# Substitutions in a minibinder against a VapC family toxin

The target is a type II toxin-antitoxin system VapC family toxin from Haliscomenobacter sp.

Target sequence: MSGRRLLLDSNIIIYVAKKQLDPGGFIQPEDELFISDISYMETLGYPFSDENEKRETTAILDVLFRFSIEESIVQKVVEIKQQRRIKLPDAIIAATAIVRNCAIVTRNVSDFQNFAGLVVINPM

Starting binder sequence: EITYKVKEINRNGKRKSYKVILDDSKTIFYYISISESKNVRILKFPSGGSSPDFFTLEYDGNAKDLLKELDTDDEAPKVLKEVLEKILQ

Predicted starting complex, target first:
């Protein structure tokens, strides 16, 4: 395997677009970059006050492979919510990462710790 | 002659995206995305330095106009024109 499979949450993308997080600190050339439908919606729904930040955010999203919330992910979300108390958006992100074999890149490690086999990276 | 590797990385709906990695650099690469209407965006992952590196939107425009711009800009990397021409075939 030449690179990691990284599922980025919305806050990571927003921080990169706002120049508050250097992607060079956690992304390598061989890494594959992904986003879930729920994080995509959260990112575009962010109330940017700066049109340049919005434009850069959109350009970043264009280079991410977006995972749909397909049936296998739906079933995994149900399993997760039966086993633990977790907000639905976070359950969708965790389920997506598990089903699609990705590491989650997020600032909210505590929301995703203790999932068997799930790698969580805090780049900050 | 600079050699490079191109990987298609995204067929997400209305845009196709490509990653271009320059063989002579471990830290400089580009993402190129193109819409069905031939709008092209190029993000540069900046060269390694002591400063924080950020994605920089280098180009955003129609493919034909960008190809003309790349022809006339001596500072533009030739690899970008070559890759753009190949993906537009």
């Amino acid at each position: 395997m030449s690179g990691r499979r990284l599922l980025l949450d919305s806050n990571i993308i927003i921080y990169v677009a706002k120049k508050q997080l250097d992607p060079g600190g956690f992304i390598q050339p061989e890494d594959e970059l992904f986003i879930s439908d729920i994080s995509y919606m959260e990112t575009l729904g962010y109330p940017f006050s700066d049109e340049n930040e919005k434009r850069e955010t959109t350009a970043i999203l264009d280079v991410l492979f977006r995972f749909s919330i397909e049936e296998s992910i739906v079933q995994k979300v149900v399993e997760i919510k039966q086993q633990r108390r977790i907000k639905l958006p976070d359950a969708i992100i965790a389920a997506t990462a598990i089903v699609r074999n990705c590491a989650i890149v997020t600032r909210n490690v505590s929301d995703f710790q203790n999932f068997a086999g799930l790698v969580v990276i805090n780049p900050m | 002659e600079i050699t490079y590797k191109v990987k298609e990385i995204n067929r997400n709906g209305k845009r196709k995206s490509y990653k271009v990695i320059l063989d002579d650099s471990k830290t400089i690469f580009y993402y190129i995305s193109i819409s069905e209407s031939k709008n092209v965006r190029i993000l540069k992952f900046p060269s390694g330095g002591s400063s924080p590196d950020f994605f920089t939107l280098e180009y955003d425009g129609n493919a034909k106009d960008l190809l003309k711009e790349l022809d006339t800009d001596d500072e533009a990397p030739k690899v970008l024109k070559e890759v753009l021409e190949k993906i537009l075939q």

All structures and binding changes here are computational predictions, not experimental observations.

## p.Pro52Tyr + p.Phe54Leu

Problem: How do these two loop substitutions affect the starting binder?

Solution: Predicted affinity decreases. Originally both residues rest against target Asp22, and Phe54 also against target Lys19. The mutant cannot be placed reliably, so any explanation is tentative: losing proline's rigidity or the aromatic ring may unsettle the loop.

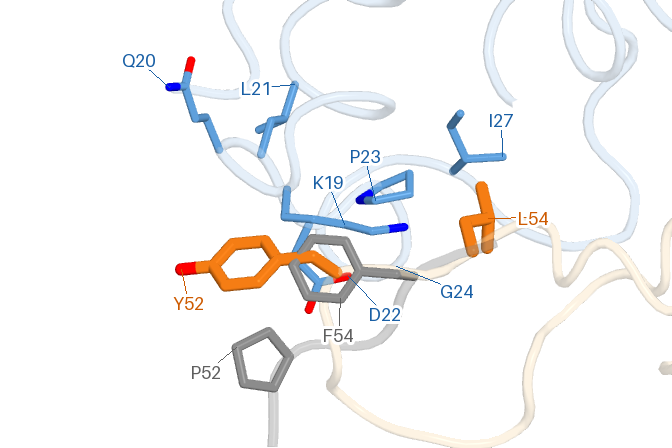
Binder p.Pro52Tyr + p.Phe54Leu near target Lys19 to Gly24, with old side chains gray, new ones orange and target residues blue. These views use one predicted model apiece and draw its polar contacts as dashes; some don't hold up in repeat predictions, and the text doesn't count them.

## p.Lys19Arg + p.Phe54Tyr

Problem: What follows from these conservative changes in strand 2 and the loop?

Solution: The score is essentially unchanged, and the starting design stays. Binder Lys19 hydrogen-bonds to the backbone of target Pro29 and Asp31, whereas arginine keeps only the Asp31 bond. Tyr54 merely grazes target Lys19, Asp22 and Pro23. New packing on target Val63 and Ile60 may compensate.

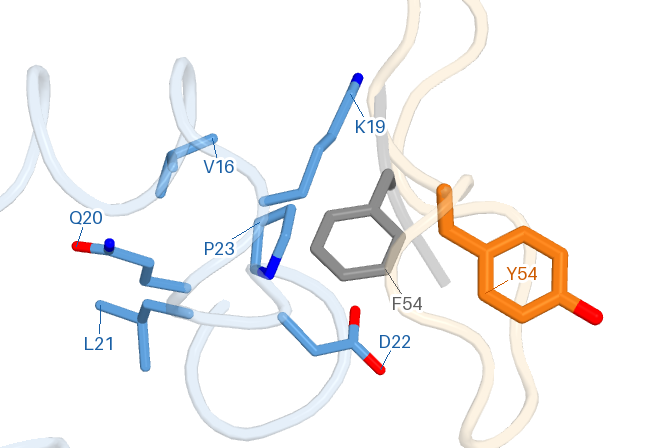
Binder p.Phe54Tyr beside target Lys19, Asp22 and Pro23.

## p.Lys19Glu + p.Ser33Arg

Problem: How does the binder fare with these charge changes in strands 2 and 3?

Solution: This mutant is far inferior by the score, and its pose is uncertain. Glutamate cannot donate binder Lys19's hydrogen bonds and may be repelled by target Glu30 and Asp31. Arginine, replacing a serine that just brushes target Asp62, could also contribute.

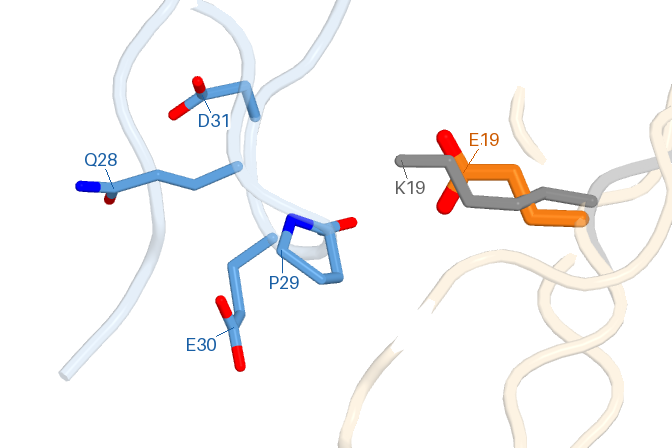
Binder p.Lys19Glu beside target Pro29, Glu30 and Asp31.

## p.Lys19His + p.Phe45Ser

Problem: What happens with histidine in strand 2 and serine in strand 4?

Solution: Predicted affinity decreases, with no dependable pose. Histidine may lack lysine's reach to the target backbone, while serine removes the ring that lies on target Pro23. Either could be responsible.

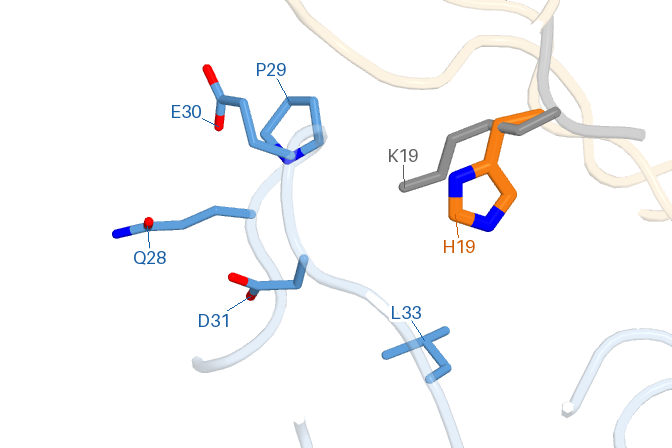
Binder p.Lys19His near target Pro29, Asp31 and Leu33.

## p.Arg11Lys + p.Lys19Asn

Problem: How does this pair in strands 1 and 2 compare with the running best?

Solution: It is inferior by the score and has no reliable placement. Binder Arg11 only skims target Phe65, so suspicion falls on the short, neutral asparagine. So far only arginine, long and positive like lysine, appears tolerated at binder position 19.

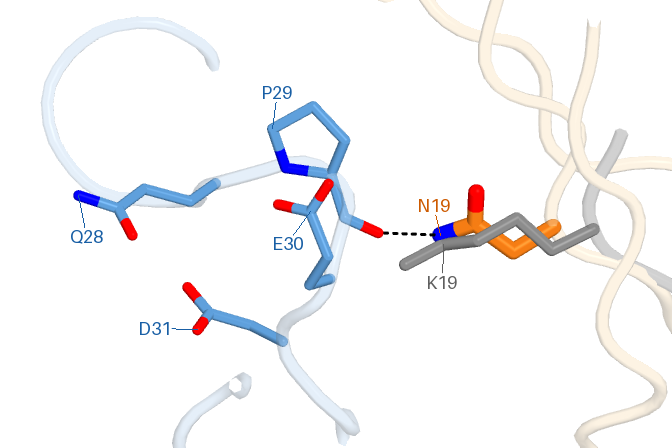
Binder p.Lys19Asn near target Pro29, Glu30 and Asp31.

## p.Glu69Lys + p.Glu82Lys

Problem: What does reversing a charge in each binder helix do?

Solution: Predicted affinity holds steady, and neither substitution is kept. Neither position contacts the target consistently before or after. Binder Lys26 newly touches target Glu30, without evident benefit.

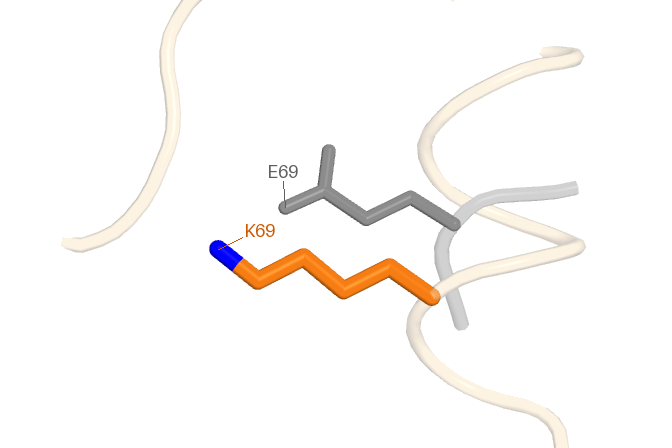
Binder p.Glu69Lys, with no target residue close enough to draw.

## p.Lys7Ile + p.Phe54Tyr

Problem: How does the loop tyrosine fare alongside isoleucine in strand 1?

Solution: The mutant ties with the running best, which stays. Ile7 gives up lysine's faint contact with target Glu32. Tyr54 preserves packing on target Lys19 and Asp22 and adds a hydrogen bond to that lysine's backbone. Tyrosine seems an acceptable stand-in for phenylalanine.

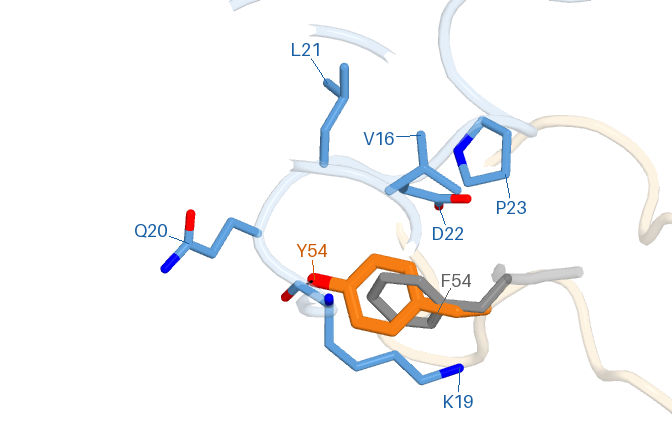
Binder p.Phe54Tyr beside target Lys19, Gln20 and Asp22.

## p.Phe29Met + p.Asp53Gly

Problem: What results from methionine in strand 3 and glycine in the loop?

Solution: Predicted affinity increases greatly, and this mutant becomes the running best. Met29 loses phenylalanine's contact with target Pro29, which binder Ile28 now covers. Asp53 only grazes target Pro23, whereas the Gly53 backbone hydrogen-bonds to target Asp22. Removing a negative charge beside that aspartate plausibly helps, though neither substitution is tested alone. Binder Asn12 also gains target Phe65, and binder Leu43 trades target Val63 for Ile60.

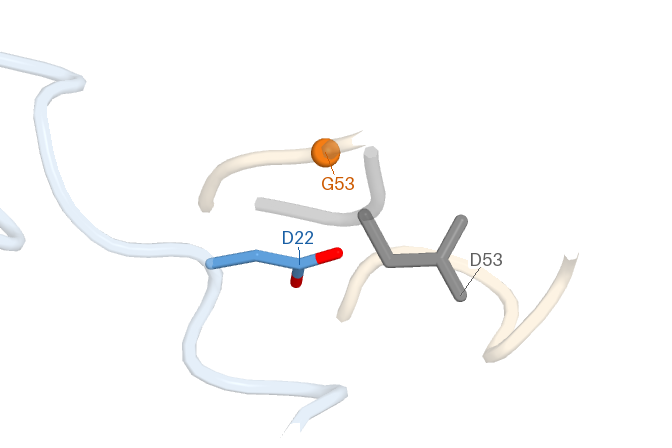
Binder p.Asp53Gly beside target Asp22.

## p.Lys14Glu + p.Ser17Ala + p.Met29Leu

Problem: How do these changes in a loop and strands 2 and 3 affect the running best?

Solution: The mutant is superior by the score, so all three carry forward. Binder positions 14 and 29 make no lasting target contact in either design. Ala17 sits on target Val63 as serine does, and its nonpolar methyl may suit valine better. Binder Arg11 gains packing on target Asp62 and Val63, plus a hydrogen bond to the Asp62 backbone.

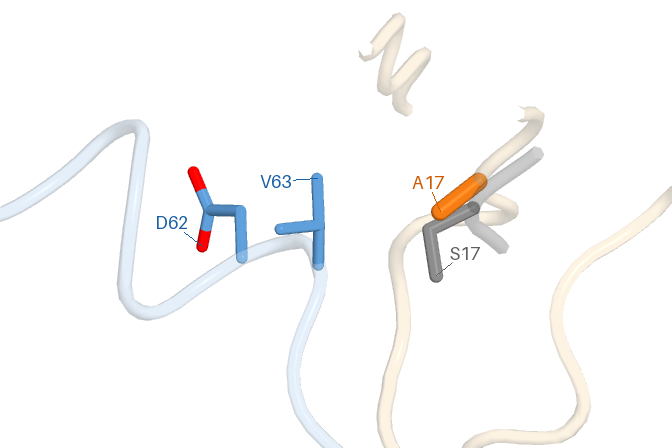
Binder p.Ser17Ala beside target Asp62 and Val63.

## p.Asn12Tyr + p.Phe54Trp

Problem: What do larger side chains in strand 1 and the loop bring?

Solution: Predicted affinity decreases. Binder Asn12 packs on target Phe65 and hydrogen-bonds to the Arg66 backbone, while tyrosine only leans on Arg66. Trp54 adds target Asp22 to phenylalanine's contacts with Lys19, Gln20 and Leu21, but binder Arg11 leaves target Val63. The losses may outweigh the broader ring contact.

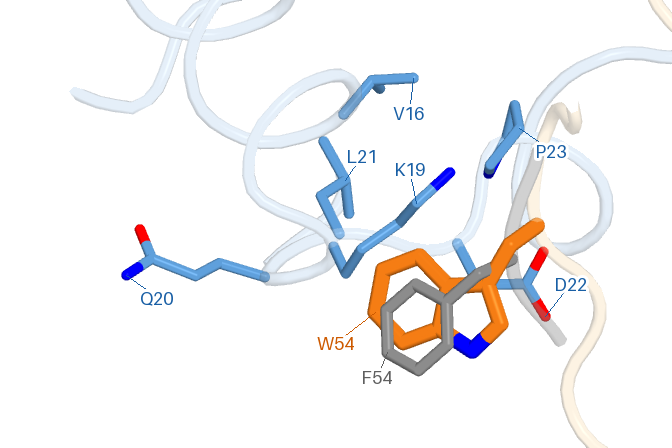
Binder p.Phe54Trp beside target Lys19, Gln20, Leu21 and Asp22.

## p.Tyr31Ser + p.Phe54Gly

Problem: What do smaller residues in strand 3 and the loop bring?

Solution: By the score, the result is far inferior. Ser31 hardly reaches target Val63, where tyrosine packs. Gly54 abandons target Lys19, Gln20 and Leu21 and only brushes Asp22. Removing both rings probably leaves gaps that a new hydrogen bond from binder Ser33 to target Asp62 cannot offset.

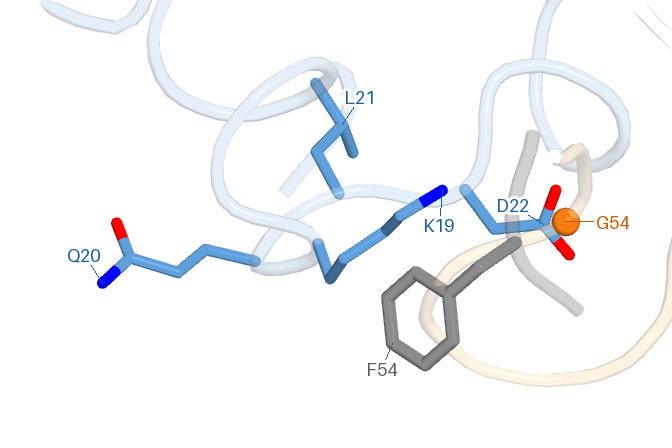
Binder p.Phe54Gly near target Lys19, Gln20, Leu21 and Asp22.

## p.Ile21Lys + p.Asp60Glu

Problem: How do lysine in strand 2 and glutamate in strand 5 perform?

Solution: Predicted affinity decreases. Lys21 exchanges isoleucine's packing on target Pro29 for a salt bridge with Glu30, while Glu60 retains aspartate's bridge to target Arg55. Binder Ile28 also leaves target Pro29, though binder Leu29 reaches it. Salt bridges must compete with water, so the new one may not repay the lost nonpolar contact.

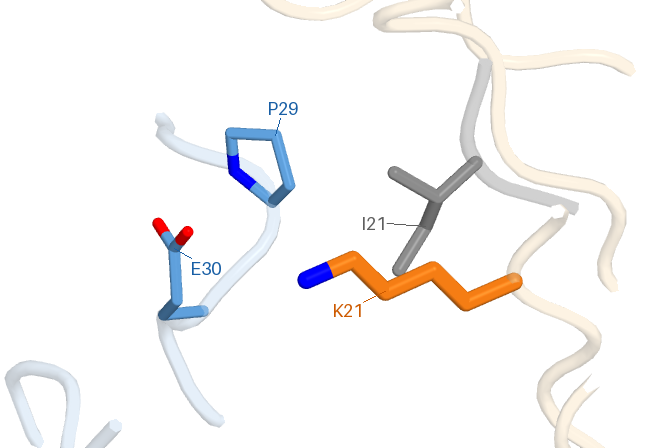
Binder p.Ile21Lys beside target Pro29 and Glu30.

## p.Asn10Phe + p.Gly53Pro

Problem: What is the effect of phenylalanine in strand 1 and proline in the loop?

Solution: Predicted affinity increases, making this the running best. Asn10 contacts only target Phe65, whereas Phe10 spans the hydrophobic Val63, Leu64 and Phe65. Pro53 rests on target Asp22, which glycine by now scarcely touches, and may stiffen the loop. Either could help. Binder Arg11 loses target Asp62 and Val63, while binder Arg41 gains a hydrogen bond to target Thr58.

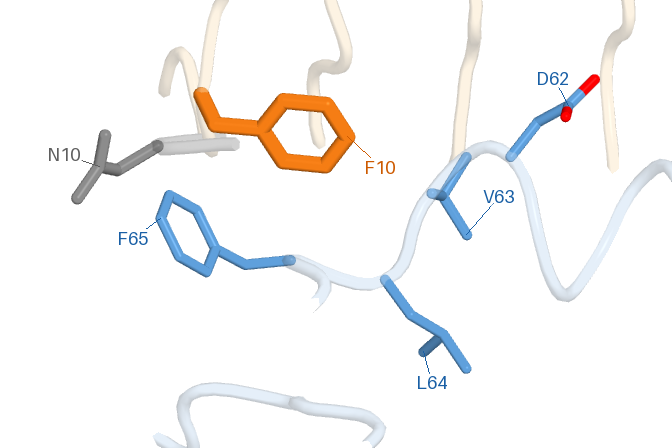
Binder p.Asn10Phe beside target Val63, Leu64 and Phe65.

## p.Tyr31Phe + p.Pro46Ala + p.Phe55Glu

Problem: How does one strand 3 substitution combine with two in the loop?

Solution: The combination is inferior by the score. Phe31 keeps tyrosine's contacts with target Leu33 and Val63, but Ala46 loses proline's hold on target Pro23. Glu55 forms a salt bridge with target Lys19 in place of phenylalanine's packing on Val16, Pro23 and Ile60. Uncovering that nonpolar patch is the likely cost.

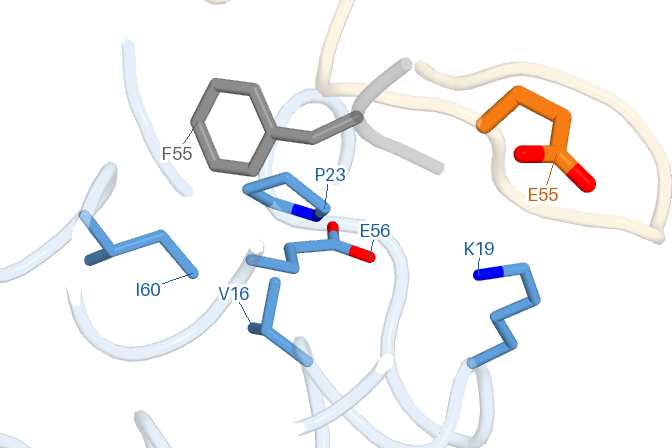
Binder p.Phe55Glu near target Val16, Lys19, Pro23 and Ile60.

## p.Phe45Val + p.Pro46Ala + p.Phe55Glu

Problem: What if those loop substitutions accompany valine in strand 4?

Solution: Predicted affinity decreases sharply. Phe45 covers target Pro23, Gly24 and Ile27, but Val45 and Glu55 both meet target Arg55 instead, suggesting a shifted binder. Ala46 has no stable contact. Glu55 forms a salt bridge with that arginine, while binder Asp60 loses its own.

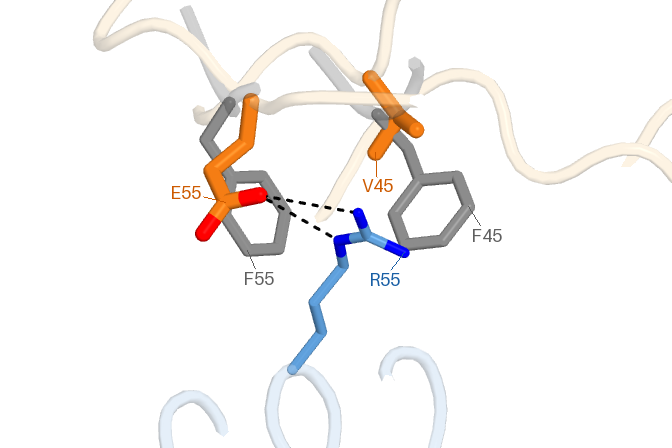
Binder p.Phe45Val + p.Phe55Glu near target Arg55, with the old binder laid onto the new pose.

## p.Phe45Val + p.Phe55Glu

Problem: How does this pair fare with binder Pro46 retained?

Solution: It too is far inferior by the score, and no trustworthy pose emerges. Keeping proline does not rescue the pair. The two phenylalanines flanking target Pro23 appear to form an anchor, although their separate contributions remain unresolved.

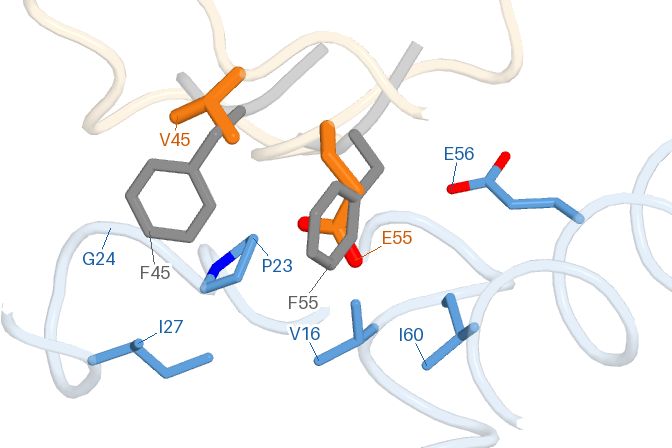
Binder p.Phe45Val + p.Phe55Glu laid onto the earlier design's pose, near target Val16, Pro23, Gly24, Ile27 and Ile60.

## The overall best design

The overall best is the p.Asn10Phe + p.Gly53Pro mutant. Relative to the start it carries p.Asn10Phe + p.Lys14Glu + p.Ser17Ala + p.Phe29Leu + p.Asp53Pro, with far higher predicted affinity and a confidently modelled interface.

Final binder sequence: EITYKVKEIFRNGERKAYKVILDDSKTILYYISISESKNVRILKFPSGGSSPPFFTLEYDGNAKDLLKELDTDDEAPKVLKEVLEKILQ

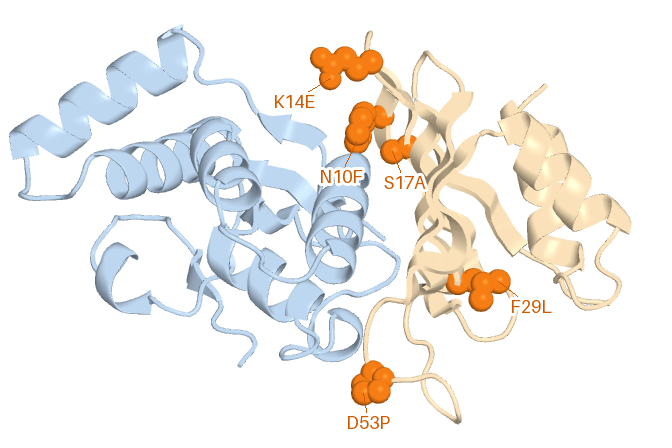
The whole final complex, with the target pale blue, the binder pale orange and side chains that differ from the start as orange spheres.

## What the target wants from a binder

The predictions favor nonpolar cover for two target patches. Binder Phe45, Pro46 and Phe55 surround target Pro23, with the rings extending to Val16, Ile27 and Ile60. Binder Phe10, Ala17 and Tyr31 gather around target Val63. Binder Ile21 and Ile28 add packing on target Pro29, and Leu43 on Ala59 and Ile60.

Near target Lys19 and Asp22, the favored loop has an uncharged residue at position 53 and phenylalanine or tyrosine at 54. Binder position 19 appears to need a long, positive hydrogen-bond donor for the backbone around target Asp31. Binder Arg15 and Arg41 pair with target Asp62, and binder Asp60 with target Arg55, though these bridges are never tested by removing their charges.

The predictions disfavor mutants that shrink the interface aromatics, shorten or reverse the charge of binder Lys19, or trade nonpolar packing for a salt bridge. Because every mutant combines substitutions, these preferences for single positions remain inferences.